# Reshaping a nanobody's interface with an acyl carrier protein

The target was a cyanobacterial acyl carrier protein, from a family that carries growing acyl chains between biosynthetic enzymes.

Target sequence: MTQDPPNNTTNKSHHTAEEIQLWLLSNIATQMGIEPDEIDIREPLDTYGLDSVQAIILIKKAEKLLGFKLSPMLLWHYPTIASLAERLAEELATSESETFQI

Starting nanobody: EVQLLESGGGEVQPGGSLRLSCAASGFTFSEYIMSWYRQAPGKQREWVSEIEPDGSTFYAESVKGRFTISRDNAKNTLYLQMSSLRAEDTAVYYCAKMVLDPNRFGPDHWGQGTLVTVKP

This is the structural model for those sequences.
């Protein structure tokens, strides 16, 4: 849940995917030393010089945030913030579904 | 020399099953992440599945629950068991050796591909 909930009260938004996207944007911008608005979420991240070490660090942070194992190659498979956030939201939805048992 | 040779493709009816194999040589197979990719006519090559040296597996959402990746390190062979096949699974399937080096990562070598056709 963000501390500024602009979309949280207006509809049943997929704020988890939006939260993941914002989290990714912030963390990547910090790692690359650039402003978040300089990053196009639809561009491959290697355009901004993100290397494999930074990608693995980001994936490990995402594992900690989300609470499940992720592929170390995930950023190769989903190389943009938009695609990565969508994939992580899919993984999170599957994880939440699996916790519902009778 | 790294060599990857896919086999097991063919024609199948919707709902059918196939098992693909990839014979690997020229590297220590058990130490590398291995992946399957596919390329439908007129489309970009897309990732399908991945298996890690520790046995962890990952799947593209479109194939999760229908495809199973596995490896036999004694035979240096990667497998993809495909079930519940659909017309949209029609593609050339490629085996890939993946690398995760500090300064680069992704596919290092590709096989020649094996064609899977799911009849409409």
């Amino acid at each position: 849940m963000t501390q500024d909930p602009p979309n949280n009260t207006t509809n049943k938004s997929h704020h988890t995917a939006e939260e993941i996207q914002l989290w990714l944007l912030s963390n990547i911008a910090t790692q690359m030393g650039i402003e978040p608005d300089e990053i196009d979420i639809r561009e491959p991240l290697d355009t901004y010089g993100l290397d494999s070490v930074q990608a693995i660090i980001l994936i490990k942070k995402a594992e900690k945030l989300l609470g499940f194992k992720l592929s170390p190659m995930l950023l190769w498979h989903y190389p943009t913030i938009a695609s990565l956030a969508e994939r992580l939201a899919e993984e999170l939805a599957t994880s939440e579904s699996e916790t519902f048992q009778i | 020399e790294v060599q990857l040779l896919e086999s097991g493709g063919g024609e199948v009816q919707p709902g059918g099953s196939l098992r693909l194999s990839c014979a690997a040589s020229g590297f220590t197979f058990s130490e590398y992440i291995m992946s399957w990719y596919r390329q439908a006519p007129g489309k970009q090559r897309e990732w399908v599945s991945e298996i890690e040296p520790d046995g962890s597996t990952f799947y593209a959402e479109s194939v999760k629950g229908r495809f199973t990746i596995s490896r036999d390190n004694a035979k240096n062979t990667l497998y993809l068991q495909m079930s519940s096949l659909r017309a949209e699974d029609t593609a050339v399937y490629y085996c890939a050796k993946m690398v995760l080096d500090p300064n680069r990562f992704g596919p290092d070598h590709w096989g020649q591909g094996t064609l899977v056709t799911v009849k409409p």

The site centred on target residues Lys69 to Tyr78, a stretch of loop and helix, with further contacts around Ser52 and Arg87. The nanobody met it with all three complementarity-determining regions (CDRs) and part of its framework. Numbering is sequential along each chain, with no antibody scheme applied.

All structures and binding effects described here were computed, and none was measured. Each step made one or two replacements in the current lead, the best design up to that point.

## 1. Glu50→Tyr and Phe58→Leu

Both replacements fell in CDR2. Glu50 had hydrogen-bonded to the target's Ser71 and His77 and rested against its Met73, while Phe58 lay along target Lys69, Leu70 and Ser71.

Predicted affinity was much lower, and the starting design remained the current lead. The variant could not be placed reliably on the target. Losing the carboxylate's hydrogen bonds, the ring's broad surface, or both may have been responsible.

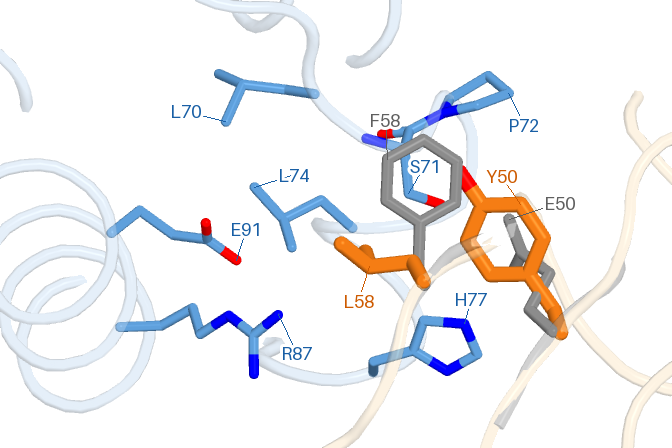
Glu50→Tyr and Phe58→Leu overlaid on the earlier pose, with old side chains gray, new ones orange, and target residues including Leu70, Ser71 and His77 blue. Here and below, any dashes link polar atoms that lie close in one sampled model; the text counts only contacts that most of the models share.

## 2. Ser56→Asp

Ser56 in CDR2 had only grazed the target's Lys69. With aspartate there, predicted binding was essentially unchanged, and the replacement was not kept.

Asp56 packed against that lysine and formed a salt bridge. The binder's Glu52 and Asp54 already paired with it, so a third acid may have had little to add.

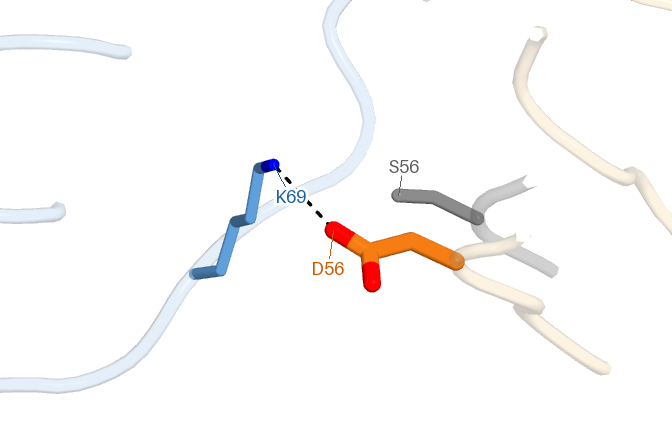
Ser56→Asp beside target Lys69.

## 3. Ser35→Asp and Glu50→Tyr

Ser35 in CDR1 had made slight contact with target His77, one of Glu50's hydrogen-bond partners. The variant was a far poorer predicted binder and was discarded.

No dependable complex emerged. A new acid near that histidine apparently could not stand in for Glu50, and may have done harm of its own.

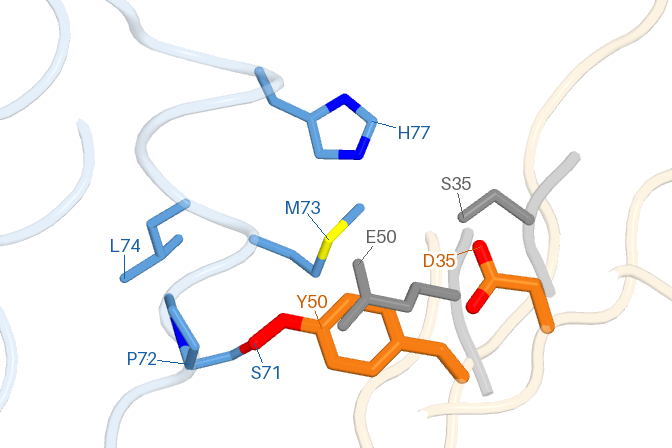
Ser35→Asp and Glu50→Tyr with target Ser71, Met73 and His77.

## 4. Tyr59→Trp

Tyr59 in CDR2 had hydrogen-bonded to target Arg87 through its backbone. Predicted affinity was higher with tryptophan, and this variant became the current lead.

The backbone bond persisted, and the contact changes lay elsewhere. The binder's Lys64 gained a hydrogen bond to target Thr94 and no longer sat close to the like charge of target Arg87, while binder Ser56 settled against target Lys69. The larger ring may therefore have helped indirectly, by adjusting how this edge of the interface sat.

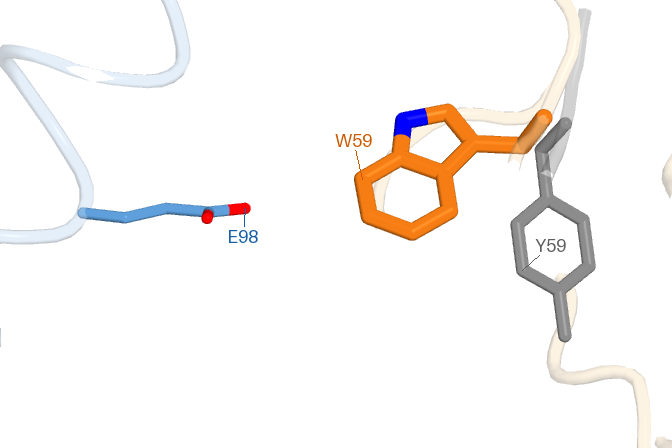
Tyr59→Trp with target Glu98.

## 5. Pro107→Met

Pro107 in CDR3 had rested against the target's Trp76. Its replacement was predicted to be very harmful, so proline stayed.

The modelled complex was too uncertain to read contacts from. Proline both restricts the backbone and fits well against aromatic faces, and a flexible methionine may have given up both advantages.

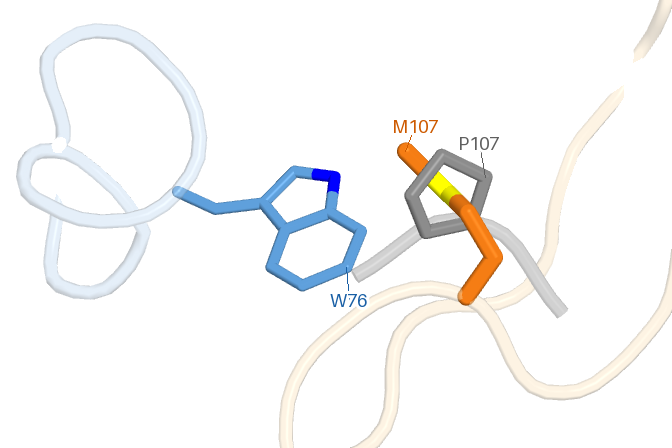
Pro107→Met next to target Trp76.

## 6. Glu50→Ala and Ser56→Arg

In the current lead's CDR2, Glu50 bonded to target Ser71 and His77, and Ser56 touched and hydrogen-bonded to target Lys69. The pair of replacements underperformed badly in silico and was dropped.

No trustworthy binding geometry was found. Alanine cannot make glutamate's side-chain hydrogen bonds, and arginine would bring positive charge near a lysine, so either could have contributed.

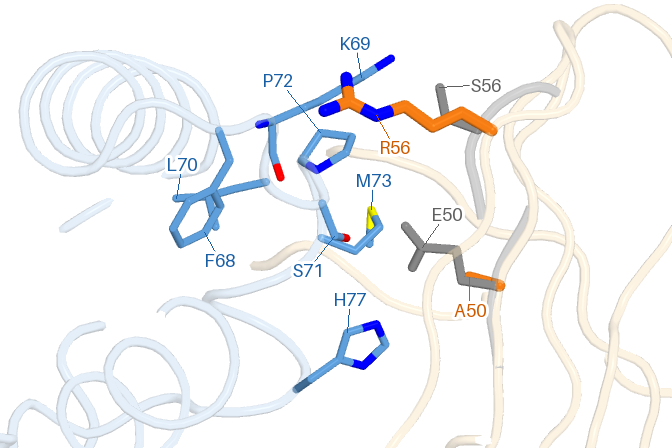
Glu50→Ala and Ser56→Arg superimposed on the earlier pose, with target Lys69, Ser71 and His77.

## 7. Glu52→Asp and Gly106→Ser

The binder's Glu52, in CDR2, had formed a salt bridge with target Lys69 and touched target Pro72. Gly106 in CDR3 had brushed the target's Met73 and Trp76.

Predicted binding was sharply reduced, and neither replacement was retained. Without a reliable structure the cause stayed open: aspartate shortens the acid's reach, while serine adds a side chain where there may have been no room.

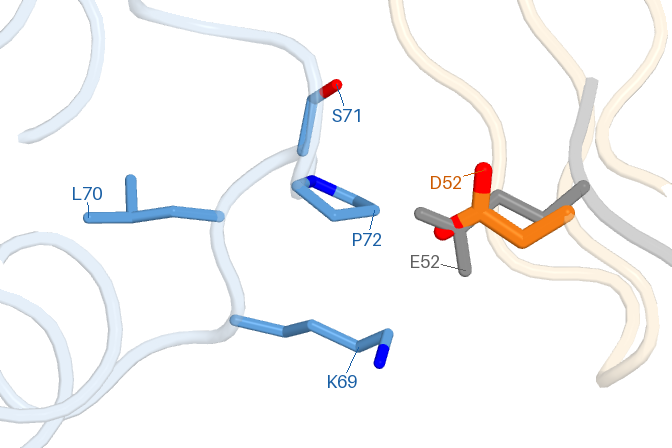
Glu52→Asp near target Lys69 and Pro72.

## 8. Leu100→Tyr

Leu100 in CDR3 had lain against target Pro72 and Met73. The tyrosine variant was a poorer predicted binder, and leucine was kept.

Tyr100 still met the target's Met73 and reached its Ile56, but lost contact with its Pro72. A compact, branched side chain may have fitted this nonpolar patch better than a long ring with a polar tip.

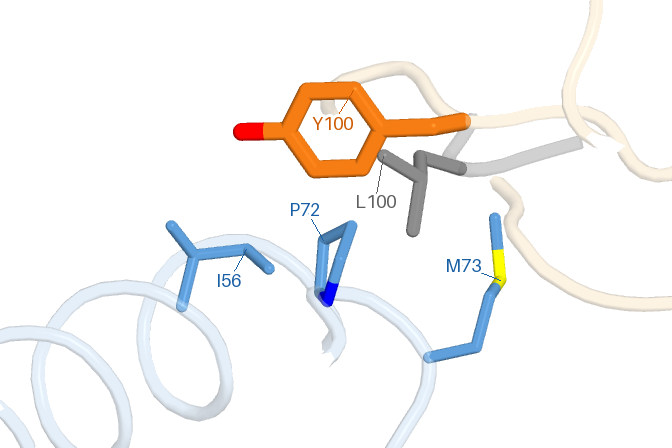
Leu100→Tyr with target Ile56, Pro72 and Met73.

## 9. Gly106→Leu

This step changed only Gly106, the CDR3 residue lightly touching target Met73 and Trp76. Predicted affinity was far lower, and the current lead stood.

The variant had no convincing placement. Leucine may have crowded the interface, or the loop may have needed a backbone shape that glycine adopts most easily. Either explanation could also apply to the serine in step 7.

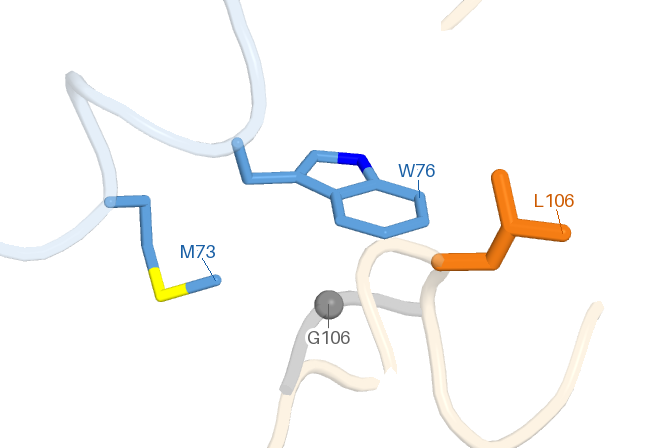
Gly106→Leu laid over the earlier pose, beside target Met73 and Trp76.

## 10. Glu50→Leu and Leu100→Phe

Glu50 in CDR2 and Leu100 in CDR3 had both contacted target Met73, with the former also bonding to the target's Ser71 and His77 and the latter touching its Pro72. Together the replacements were predicted to be strongly harmful and were set aside.

New contacts could not be assigned. Leucine removed a polar group, and phenylalanine may have shared tyrosine's difficulty at position 100, but the two effects could not be separated.

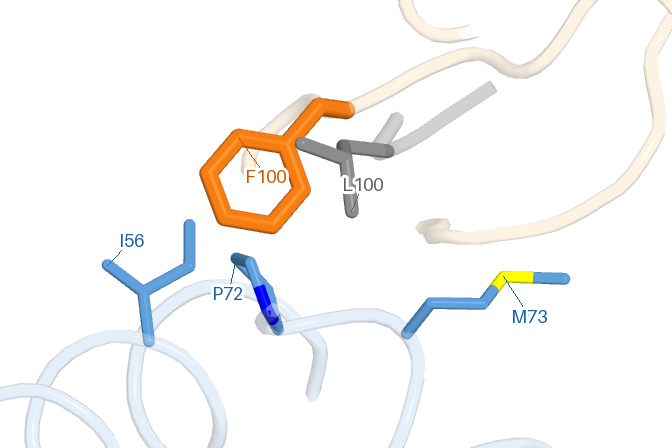
Leu100→Phe among target Ile56, Pro72 and Met73.

## 11. Phe105→Met

Phe105 in CDR3 had packed against the target's Ser52, Met73 and Trp76. The methionine variant outperformed the current lead in silico and took its place.

Met105 kept the same partners. Elsewhere, binder Leu100 reached target Ile56, while binder Glu52 lost its salt bridge to target Lys69. A flexible nonpolar chain may have let the loop settle more comfortably, though the contacts did not clearly explain the gain.

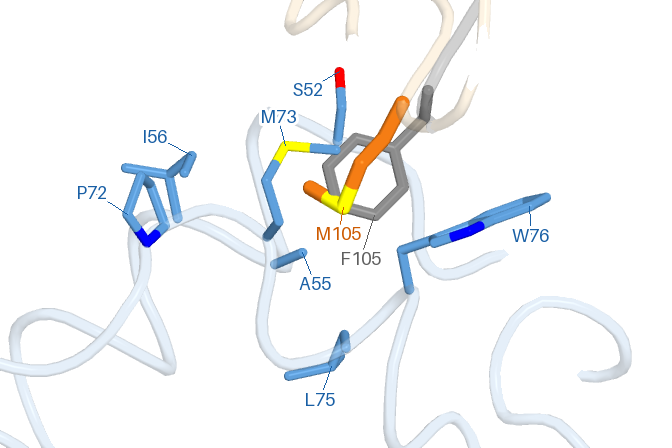
Phe105→Met surrounded by target residues including Ser52, Met73 and Trp76.

## 12. Asn103→Gly and Arg104→Lys

These CDR3 neighbours had each only skimmed target Ser52. Replacing them was predicted to be harmless but offered no clear gain, so the current lead was retained.

Gly103 made a backbone hydrogen bond to that serine, Lys104 stayed peripheral, and the salt bridge from binder Glu52 to target Lys69 returned. As in step 2, extra polar contacts did not ensure higher predicted affinity.

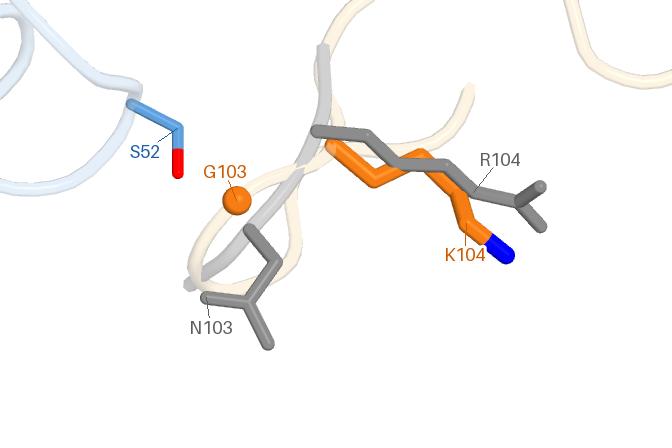
Asn103→Gly and Arg104→Lys near target Ser52.

## 13. Met98→Ile and Gly106→Phe

Within CDR3, Met98 had leaned on target Met73, and Gly106 had made glancing contact with that residue and target Trp76. Predicted binding was greatly reduced, and both replacements were rejected.

No reliable arrangement was obtained. Bulk at position 106 was a plausible cause given step 9, which left the effect of isoleucine unknown.

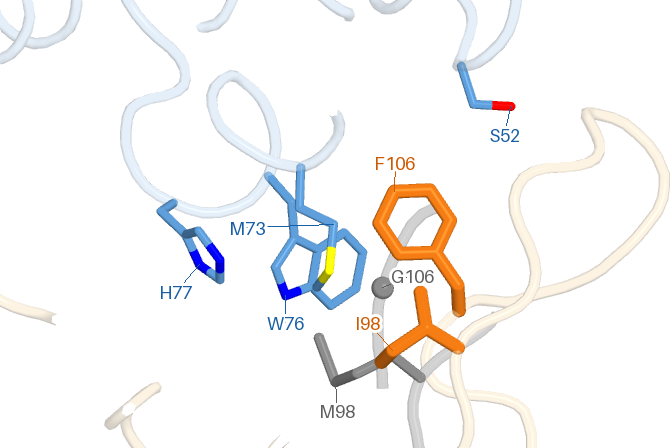
Met98→Ile and Gly106→Phe with target Met73, Trp76 and His77.

## 14. Glu50→Met

Here Glu50, the CDR2 partner of target Ser71, Met73 and His77, was replaced alone. The result was a much poorer predicted binder, and glutamate stayed.

The complex could not be modelled with confidence. Methionine is roughly glutamate's size but lacks its carboxylate, which suggested that the position depended on charge or hydrogen bonding. The earlier tyrosine, alanine and leucine variants fitted that reading, although each carried a second replacement.

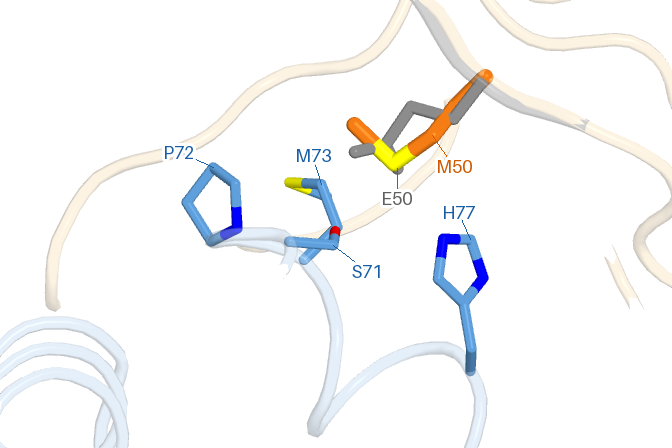
Glu50→Met placed on the earlier pose, with target Ser71, Met73 and His77.

## 15. Phe58→Tyr and Met105→Tyr

Phe58 in CDR2 had covered target Lys69, Leu70 and Ser71, while Met105 in CDR3 met target Ser52, Met73 and Trp76. Predicted binding was improved, and both tyrosines entered the current lead.

Tyr58 kept the target's Leu70 and Ser71 as partners but left its Lys69. Tyr105 held methionine's contacts, added target Ala55 and Leu75, and hydrogen-bonded to the target backbone at Pro72 and Leu75. Binder Ile33 reached target Pro72, and binder Glu52 regained its salt bridge. The binder's Leu100 left target Ile56 and took over from its neighbour Asp101 in making a backbone hydrogen bond to target Ser52.

A ring that filled space while anchoring its hydroxyl offered a plausible explanation, but neither replacement was tried alone, so the gain belonged to the pair.

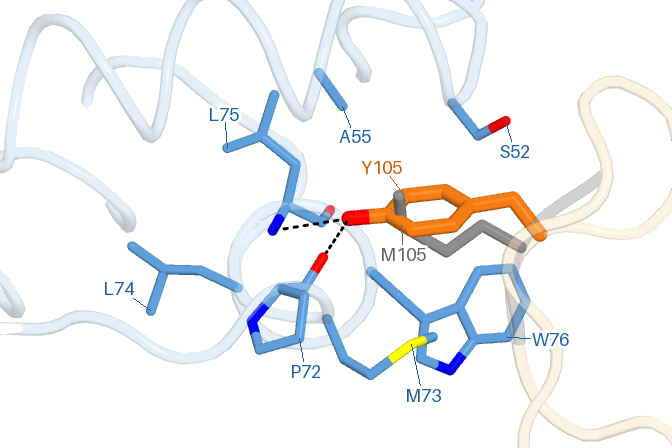
Met105→Tyr with target Ser52, Ala55, Pro72, Met73, Leu75 and Trp76.

## 16. Glu50→Ala and Pro107→Val

Glu50 in CDR2 still bonded to target Ser71 and His77, and Pro107 in CDR3 still lay against target Trp76. This variant underperformed by a wide margin in silico and was not carried forward.

Its position on the target was uncertain. Both residues had been sensitive when replaced singly, so lost hydrogen bonds and a loosened loop may each have mattered.

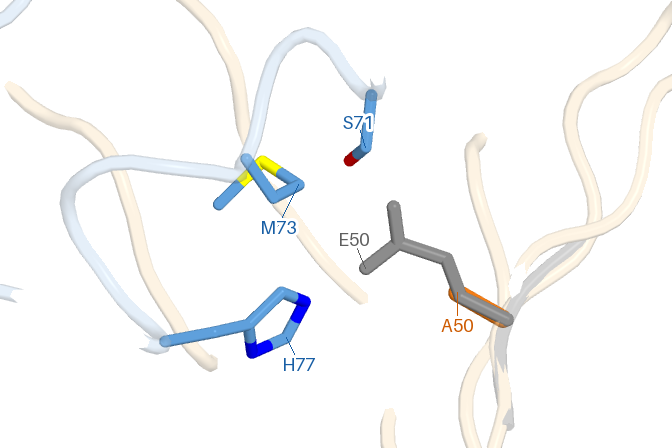
Glu50→Ala overlaid on the earlier pose, near target Ser71, Met73 and His77.

## 17. Asp54→Tyr and Tyr58→Gln

In CDR2, Asp54 had formed a salt bridge with target Lys69, and Tyr58 had rested on target Leu70 and Ser71. Predicted affinity was much lower, leaving the current lead in place.

There was no credible complex to inspect. The pair removed both a charge partner and an aromatic surface at position 58, and either loss could have been costly.

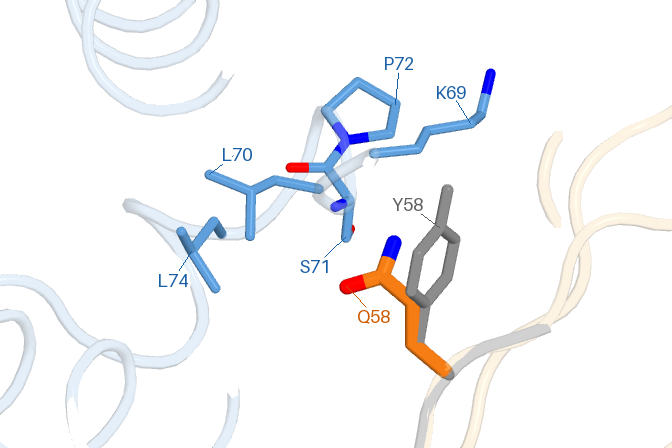
Tyr58→Gln superimposed on the earlier pose, with target Lys69, Leu70 and Ser71.

## 18. Tyr105→Asn

Tyr105 in CDR3 had nestled among target Ser52, Ala55, Met73, Leu75 and Trp76 while bonding to the target backbone. With asparagine, predicted binding was reduced, and tyrosine was kept.

Asn105 only grazed the target's Ser52, Met73 and Trp76. Neighbouring contacts shifted, with binder Leu100 reaching target Ile56 and binder Pro102 meeting target Val53, but this did not compensate. Asparagine was probably too short and polar for a space that phenylalanine, methionine and tyrosine had all occupied.

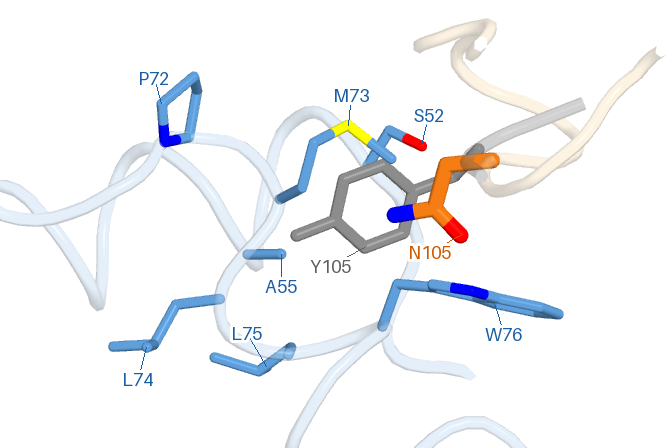
Tyr105→Asn with target residues including Ser52, Met73, Leu75 and Trp76.

## The resulting design and what the target favors

The best design came from step 15 and carried Phe58→Tyr, Tyr59→Trp and Phe105→Tyr relative to the start. It was a far better predicted binder than the starting nanobody, although confidence in its modelled interface was only moderate.

Final sequence: EVQLLESGGGEVQPGGSLRLSCAASGFTFSEYIMSWYRQAPGKQREWVSEIEPDGSTYWAESVKGRFTISRDNAKNTLYLQMSSLRAEDTAVYYCAKMVLDPNRYGPDHWGQGTLVTVKP

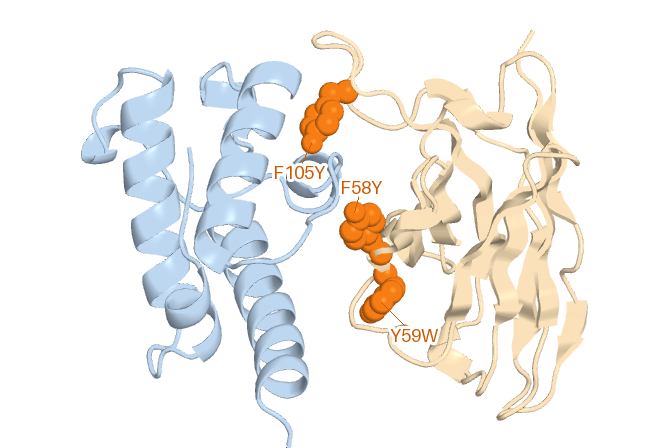
The final complex, with the target pale blue, the binder pale orange and the side chains that differ from the start as orange spheres.

In CDR2, the predictions favored glutamate at position 50, hydrogen-bonding to target Ser71 and His77, along with an aromatic ring at 58 and tryptophan at 59. The acids at binder positions 52 and 54 appeared sufficient for target Lys69. Evidence for binder positions 52, 54 and 58 was less direct, because each was changed only as part of a pair.

In CDR3, they favored a close, mostly nonpolar fit around target Pro72, Met73 and Trp76, with leucine at binder position 100, glycine at 106 and proline at 107. Position 105 suited a large side chain that packed well, and the best design used tyrosine, which also bonded to the target backbone.

The predictions argued against removing the binder's carboxylate at 50, putting an aromatic ring at 100, shrinking 105 to a small polar residue, adding bulk at 106 or giving up proline at 107. Extra polar contacts at the rim of the interface brought no clear predicted benefit.